# Minibinder design against a Microbacteriaceae DUF3562 domain-containing protein

A helical tyrosine, flanked by a short loop and several charged side chains, sits at the centre of this binding site. The target is a DUF3562 domain-containing protein from Microbacteriaceae, and the sequence shown may be one domain of it.

Target sequence: MTTDVSDEDIIQQVTGRLVEKNPTVAQPEIEALVREEFAGLAGRPVHDYLSVLTERAVKKRIKKGSAG

Starting binder sequence: SEIERILAELAAIAKDKSLSEDEREDRFTIKMEKFLVHLKDDKSLSRAEKLRYADRGLAILRTMEKDMPEFAEDTMAVVRKIVNQ

Here is the predicted structure of the unmutated complex.
């Protein structure tokens, strides 16, 4: 999986925010979810919005996994 | 206009208390993406028009800060980034 510098910046920024907000989930697990969701969203029309879209998608997965 | 319609829809979603926070977030996210496309790419909008529309989008997002502070804050940062490029 190859990302450019801008994509990697988004991934790391989103991962950092989610780790801070979810201290009971390990950083490598959060990063893997972020990379997976980002890859599925990378074709969306506003690149700068990918951080919000990705974070929302991963947050929902973390919430679902914790509850279930 | 299209952007005016989108802003009206965003405002309606933001104040619709019959929706759960998750459903408001979901619907708002979809419409906000369309709004951001116009801020980024609509060549018929002057710089001044984009700034005014961005200010209206930011105002709507501020109404969501009490219920959805993280979503509102993160999305406002995106609006500012796009309009200040």

All structures and binding effects here are computed estimates that only experiments could confirm.

In the starting model, binder helix 2 surrounds target Tyr49 with Thr29, Met32, Glu33 and Leu36, while its acidic first turns face target Arg56, Lys60 and Lys63. Binder helix 4 runs from target Lys21 to Asp48. Each step makes one or more replacements in the parent sequence, meaning the best binder so far, and is compared with it.

## Step 1: D26E

D26E leaves predicted affinity about the same. In helix 2, binder Asp26 forms salt bridges with target Arg56 and Lys60, whereas the longer glutamate only grazes Arg56. The bridges from binder Asp22 to target Lys63 and binder Asp74 to target Lys21 also disappear, so the contacts do not explain the even result. Asp26 stays.

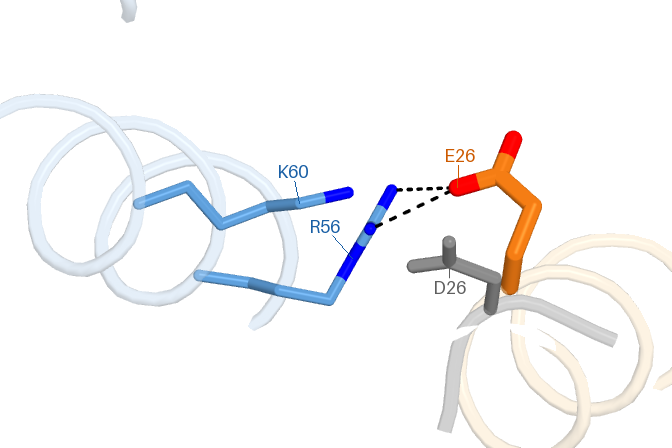
D26E, with the old side chain in gray, the new one in orange, and target Arg56 and Lys60 in blue. Here and below, any dashes link polar atoms that lie close in one sampled model; the description keeps to bonds found in a majority of the models.

## Step 2: L36N

The helix 2 replacement L36N is predicted to weaken binding. Binder Leu36 rests against target Val46 and Tyr49, but asparagine keeps only the Val46 contact. A polar amide is probably a poorer cover for this nonpolar patch, and the parent sequence keeps its leucine.

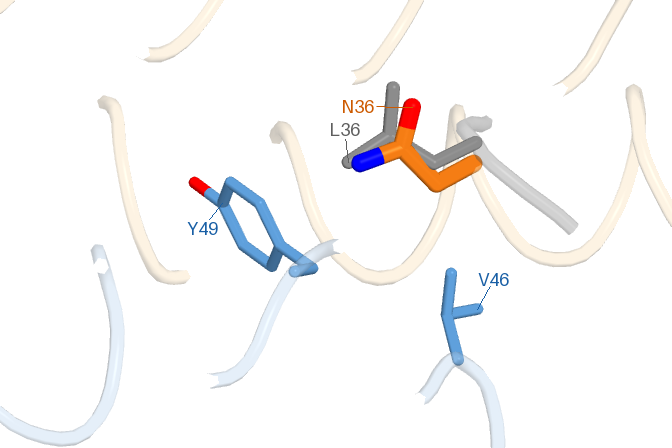
L36N beside target Val46 and Tyr49.

## Step 3: D22Y and E33R

Together, D22Y and E33R give a large predicted loss and are dropped. In helix 2 of the parent sequence, Asp22 pairs with target Lys63, while Glu33 pairs with target Arg44 and lies against Pro45 and Tyr49. The variant cannot be placed reliably on the target. Repulsion between the new arginine and target Arg44 is plausible, although either replacement could contribute.

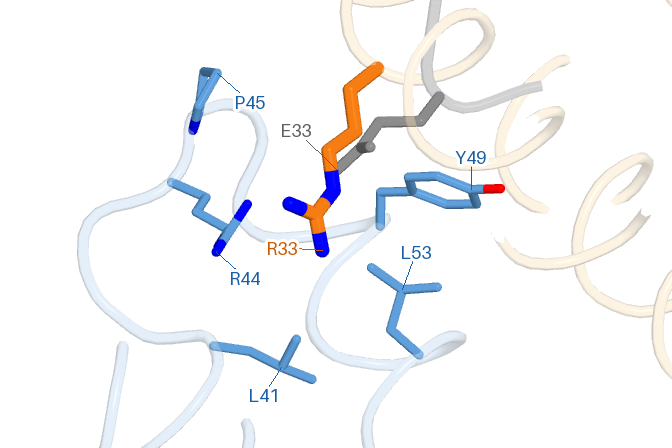
E33R with target Arg44, Pro45 and Tyr49.

## Step 4: E33Q, K40F and V78Y

The combination of E33Q, K40F and V78Y scores far below the parent sequence, which stands. Beforehand, binder Glu33 bridges to target Arg44, binder Lys40 skims target Pro45, and binder Val78, in helix 4, sits against target Asp48 and Tyr49. The new binding geometry is uncertain, so lost charge pairing and crowding by the aromatic rings are only possible explanations.

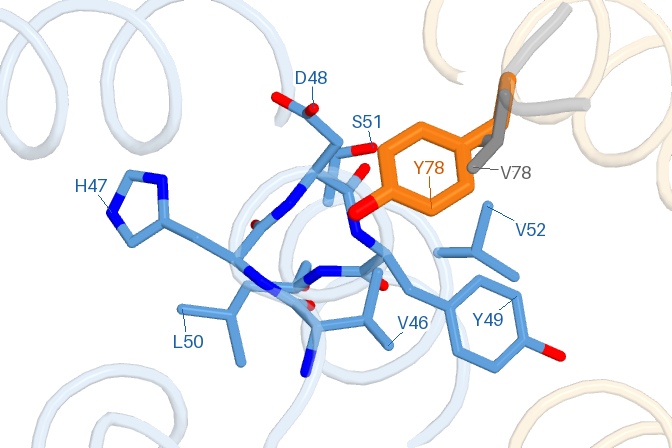
V78Y, overlaid on the parent sequence's pose, near target Asp48, Tyr49 and Val52.

## Step 5: E70D and D74E

With E70D and D74E in helix 4, predicted affinity increases. Binder Glu70 simply lies against target Lys21, whereas Asp70 forms a salt bridge with it. Binder position 74 switches its bridge from target Lys21 to Arg17, though it remains near the like charge of target Glu55. Exchanging the lengths of these acids seems to give each its own basic partner. Both are carried forward, with their separate contributions unknown.

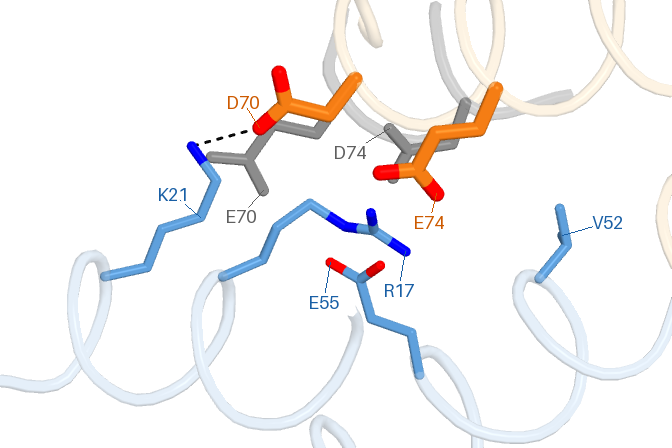
E70D and D74E with target Arg17, Lys21, Val52 and Glu55.

## Step 6: E74L

E74L is expected to enhance affinity. Binder position 74 gives up its salt bridge to target Arg17, and leucine instead nestles among target Arg17, Ser51, Val52 and Glu55. Binder Glu73 takes over the Arg17 bridge, while binder Asp70 adds a backbone hydrogen bond with Arg17 and packing against Lys21. The likely benefit is better nonpolar contact along with relief of the repulsion from Glu55. Leu74 joins the parent sequence.

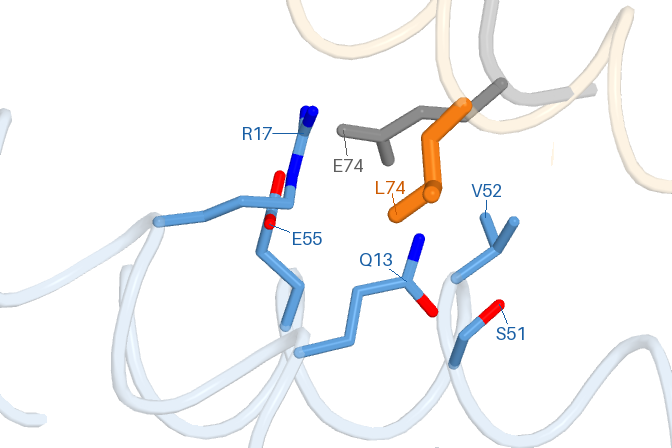
E74L among target Arg17, Ser51, Val52 and Glu55.

## Step 7: E33S, K40E and E73N

Predicted affinity decreases sharply with E33S, K40E and E73N, and none is kept. The replacements remove the binder acids that pair with target Arg44 and Arg17, and reverse a charge at the edge of target Pro45 and Val46. Losing those pairings may matter, but there is no dependable model of the complex to show it.

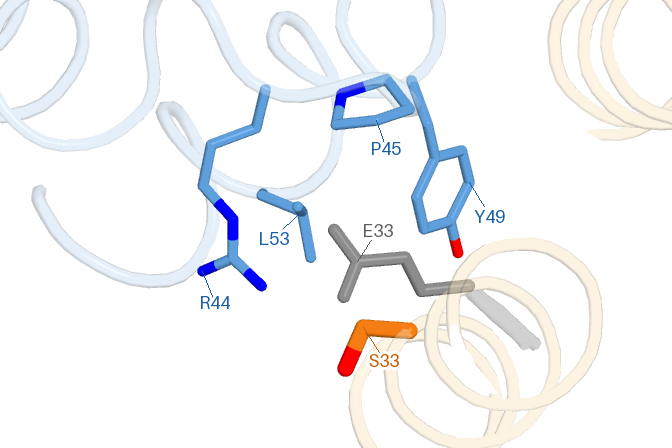
E33S near target Arg44, Pro45, Tyr49 and Leu53.

## Step 8: V37A and D70E

Pairing V37A with D70E produces a predicted loss. In helix 2, binder Ala37 still touches target Pro45, as valine does. Binder Glu70 retains the bridge to target Lys21 but loses the packing there and the backbone hydrogen bond with target Arg17. Binder Glu73 also releases Arg17, and binder Phe71 leaves target Val52. Helix 4 may sit less well despite some new contacts, although neither replacement is tested alone. Val37 and Asp70 remain.

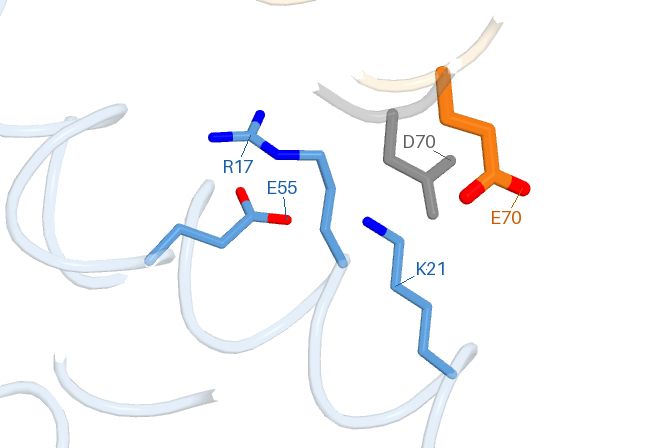
D70E with target Arg17, Lys21 and Glu55.

## Step 9: E2D, K40Q and I82V

The variant carrying E2D, K40Q and I82V scores above the parent sequence. Where binder Lys40 only brushes the target loop, Gln40 hydrogen bonds to the backbone of Pro45 and leans on Val46. Binder position 2, in helix 1, has no persistent target contact, and position 82, in helix 4, stays marginal to target Val46 and Asp48. The glutamine amide offers a plausible explanation, but its effect is not isolated. All three are carried forward.

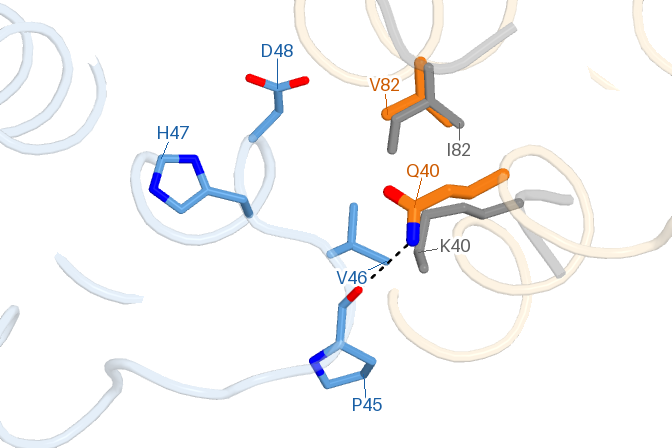
K40Q and I82V beside target Pro45, Val46, His47 and Asp48.

## Step 10: E25R, E33L and Q85M

E25R, E33L and Q85M are predicted to weaken binding greatly. In the parent sequence, Glu25 and Glu33 pair with target Arg56 and Arg44, respectively, and the terminal Gln85 hydrogen bonds to target Asp48. The new side chains are chemically unsuited to those roles, but their contacts cannot be modelled with confidence. The set is discarded.

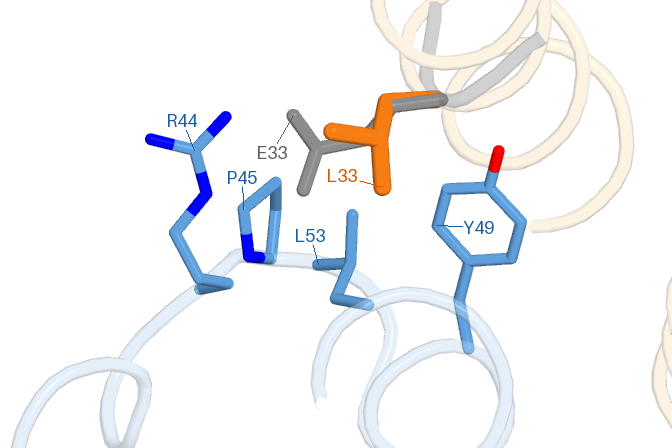
E33L, overlaid on the parent sequence's pose, with target Arg44, Pro45 and Tyr49.

## Step 11: E33P

On its own, E33P brings a large predicted loss and is not kept. Proline still meets target Tyr49 but lacks the glutamate's bridge to Arg44 and contact with Pro45. Along helix 2, binder Thr29 and Gln40 lose their hydrogen bonds to the target, and binder Val37 parts from Pro45. Proline may distort the helix as well as removing the charge.

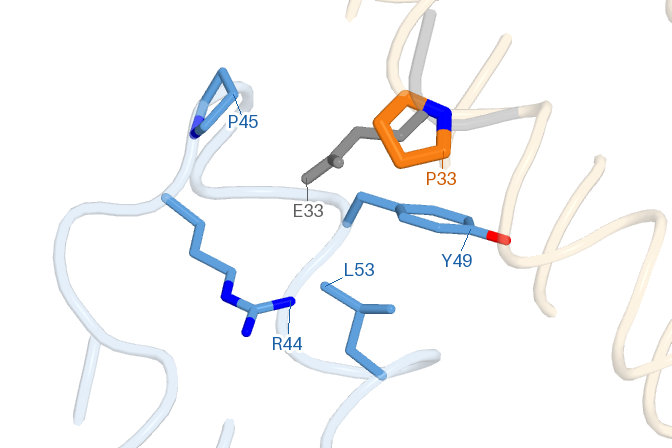
E33P beside target Arg44, Pro45, Tyr49 and Leu53.

## Step 12: E33Q

E33Q is expected to reduce affinity severely. Glutamine stays against target Tyr49 and hydrogen bonds to the Pro45 backbone, but the Arg44 salt bridge is gone. Binder Asp70 and Glu73 also lose their polar links to target Arg17. Since glutamine is nearly the same size as glutamate, the negative charge appears important here. The parent sequence retains Glu33.

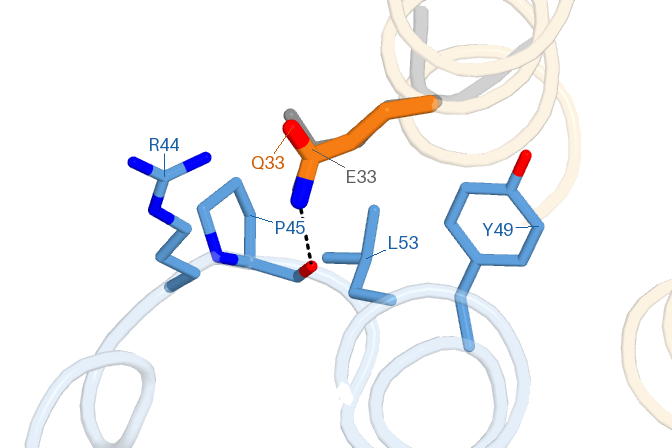
E33Q with target Arg44, Pro45 and Tyr49.

## Step 13: E25M

E25M scores about level with the parent sequence. In helix 2, binder Glu25 both lies along target Arg56 and forms a salt bridge with it, while methionine preserves just the packing. This bridge may add little, perhaps because binder Asp26 also pairs with Arg56. The replacement is not adopted.

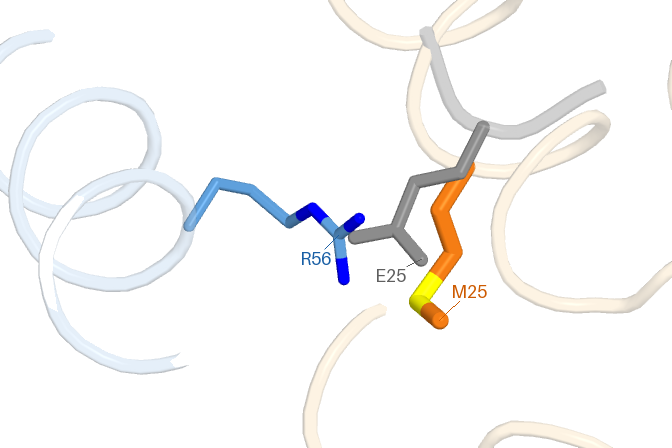
E25M next to target Arg56.

## Step 14: L36F and E73L

Predicted affinity decreases when L36F is combined with E73L. Binder Phe36 covers target Val46 and Tyr49, as leucine does, but binder Leu73 makes no lasting contact in place of the bridge to target Arg17. Binder Asp70 and Leu74 lose some contacts too. The visible losses lie in helix 4, yet a cost from the larger ring cannot be excluded. Neither replacement is kept.

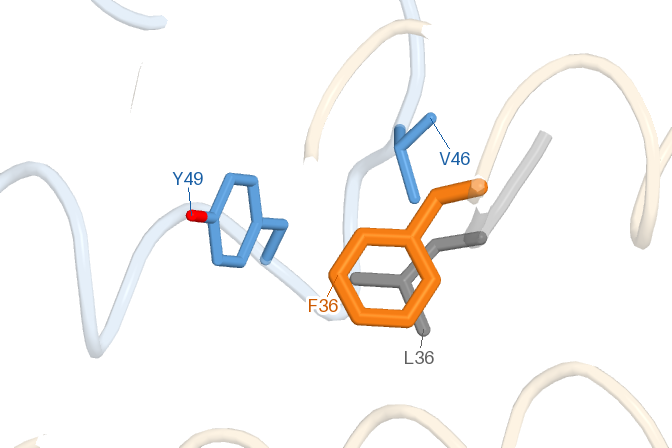
L36F with target Val46 and Tyr49.

## Step 15: E33V

The E33V variant scores far below the parent sequence and is set aside. No trustworthy bound arrangement emerges. Valine cannot reproduce the glutamate's salt bridge to target Arg44, and its short, branched side chain is probably less suited both to the binder helix and to reaching across target Pro45 and Tyr49.

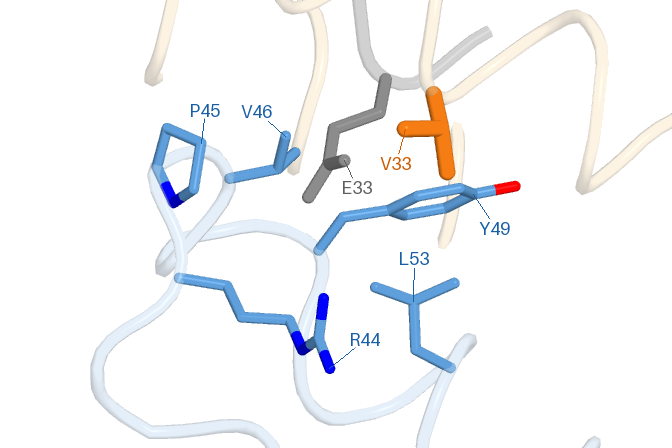
E33V near target Arg44, Pro45, Val46 and Tyr49.

## Step 16: E33D

E33D is predicted to weaken binding greatly. Aspartate keeps the bridge to target Arg44 and the contact with Tyr49, but no longer lies against Pro45. Binder Thr29 and Asp70 lose their backbone hydrogen bonds with the target, and binder Glu25 loses its bridge to target Arg56. Charge alone seems insufficient: a shorter acid may reach Arg44 only by shifting the binder. Glu33 stays.

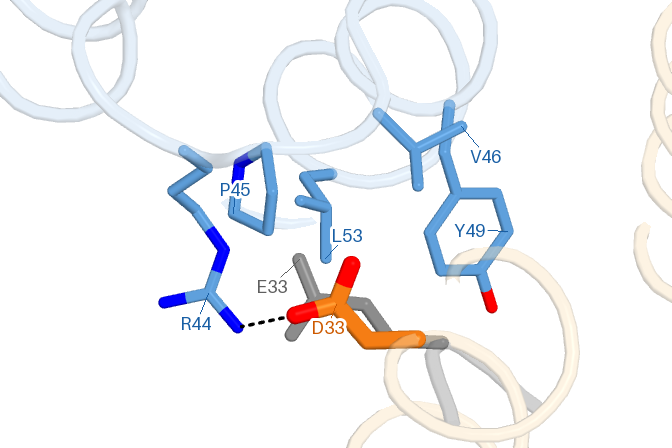
E33D among target Arg44, Pro45, Val46 and Tyr49.

## Step 17: V78I

V78I, in helix 4, gives a predicted loss. Both side chains contact target Asp48 and Tyr49, but with isoleucine, binder Asp70 and Glu73 lose their polar links to target Arg17. Binder Glu25 also trades packing on target Arg56 for a bridge to Lys59. The extra carbon may nudge the helix out of position, and Val78 is retained.

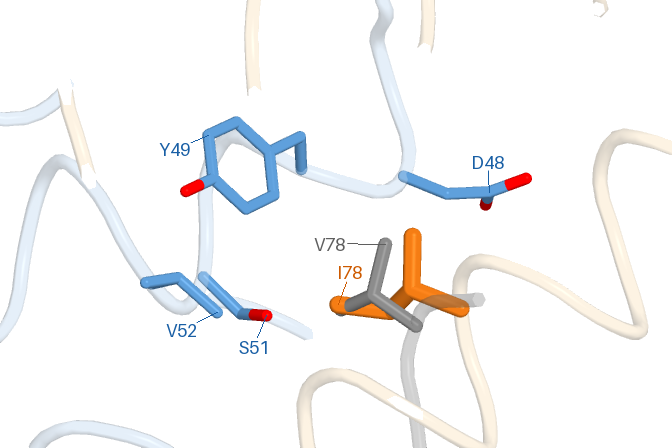
V78I beside target Asp48, Tyr49, Ser51 and Val52.

## Step 18: D22E and M32Q

Predicted affinity is essentially unchanged by D22E and M32Q in helix 2. Binder Glu22 keeps the bridge to target Lys63 without the aspartate's backbone hydrogen bond to Arg56, and binder Gln32 lies on target Tyr49 as methionine does. Binder Glu25 moves its bridge from target Arg56 to Lys59, suggesting that this basic patch offers alternative pairings. The parent sequence stands.

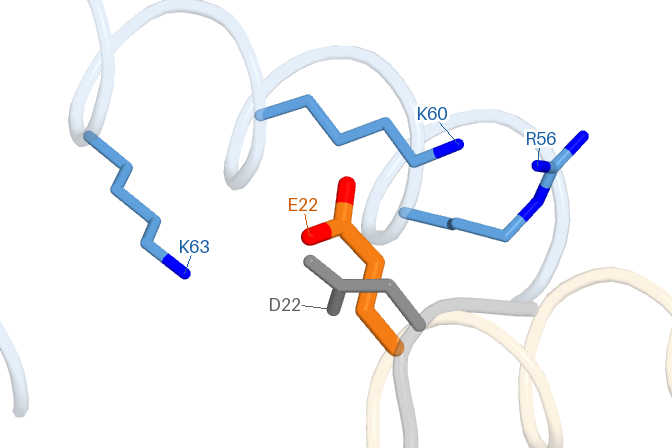
D22E with target Arg56, Lys60 and Lys63.

## Step 19: D26T, D70E and V82R

A large predicted loss follows from D26T, D70E and V82R, which are not adopted. They remove the binder acid that pairs with target Arg56 and Lys60, lengthen the one at target Lys21, and put a bulky cation where valine hardly reaches target Val46 and Asp48. The variant's placement is too uncertain to assign a cause.

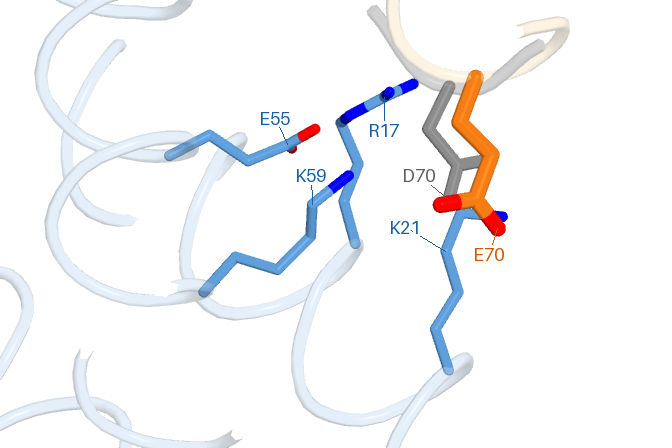
D70E, overlaid on the parent sequence's pose, near target Arg17, Lys21, Glu55 and Lys59.

## The final design: E2D, K40Q, E70D, D74L and I82V

The best design combines the replacements from steps 5, 6 and 9. It scores far above the starting binder, and its interface is predicted with confidence.

Final binder sequence: SDIERILAELAAIAKDKSLSEDEREDRFTIKMEKFLVHLQDDKSLSRAEKLRYADRGLAILRTMEKDMPDFAELTMAVVRKVVNQ

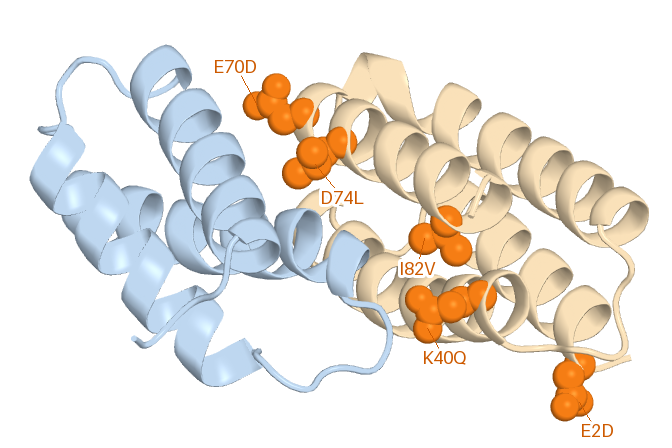
The whole final complex, with the target in pale blue, the binder in pale orange and side chains that differ from the start as orange spheres.

## What the predictions favor at this site

The clearest preference is for glutamate at binder position 33, whose charge and length appear to let it pair with target Arg44 while lying across Pro45 and Tyr49. Every variant that replaces it, even with glutamine or aspartate, shows a large predicted loss. Binder Thr29, Met32, Leu36 and Val78 complete the surroundings of Tyr49. The predictions favor nonpolar leucine over asparagine at 36, and compact valine over isoleucine at 78.

On helix 4, they favor leucine at 74 over an acid close to target Glu55, with the neighbouring binder acids Asp70 and Glu73 engaging target Lys21 and Arg17. Binder Gln40 supplies a hydrogen bond to the target loop. Support for these last three residues comes only from combined replacements.

At the edges, binder Lys81 and Gln85 meet target Asp48, and binder acids at 22, 25 and 26 face the target's basic patch, which tolerates glutamate at 22 or 26 and methionine at 25. Overall, the predictions argue against altering Glu33, adding bulk at 78, or disturbing the binder's contacts around target Arg17.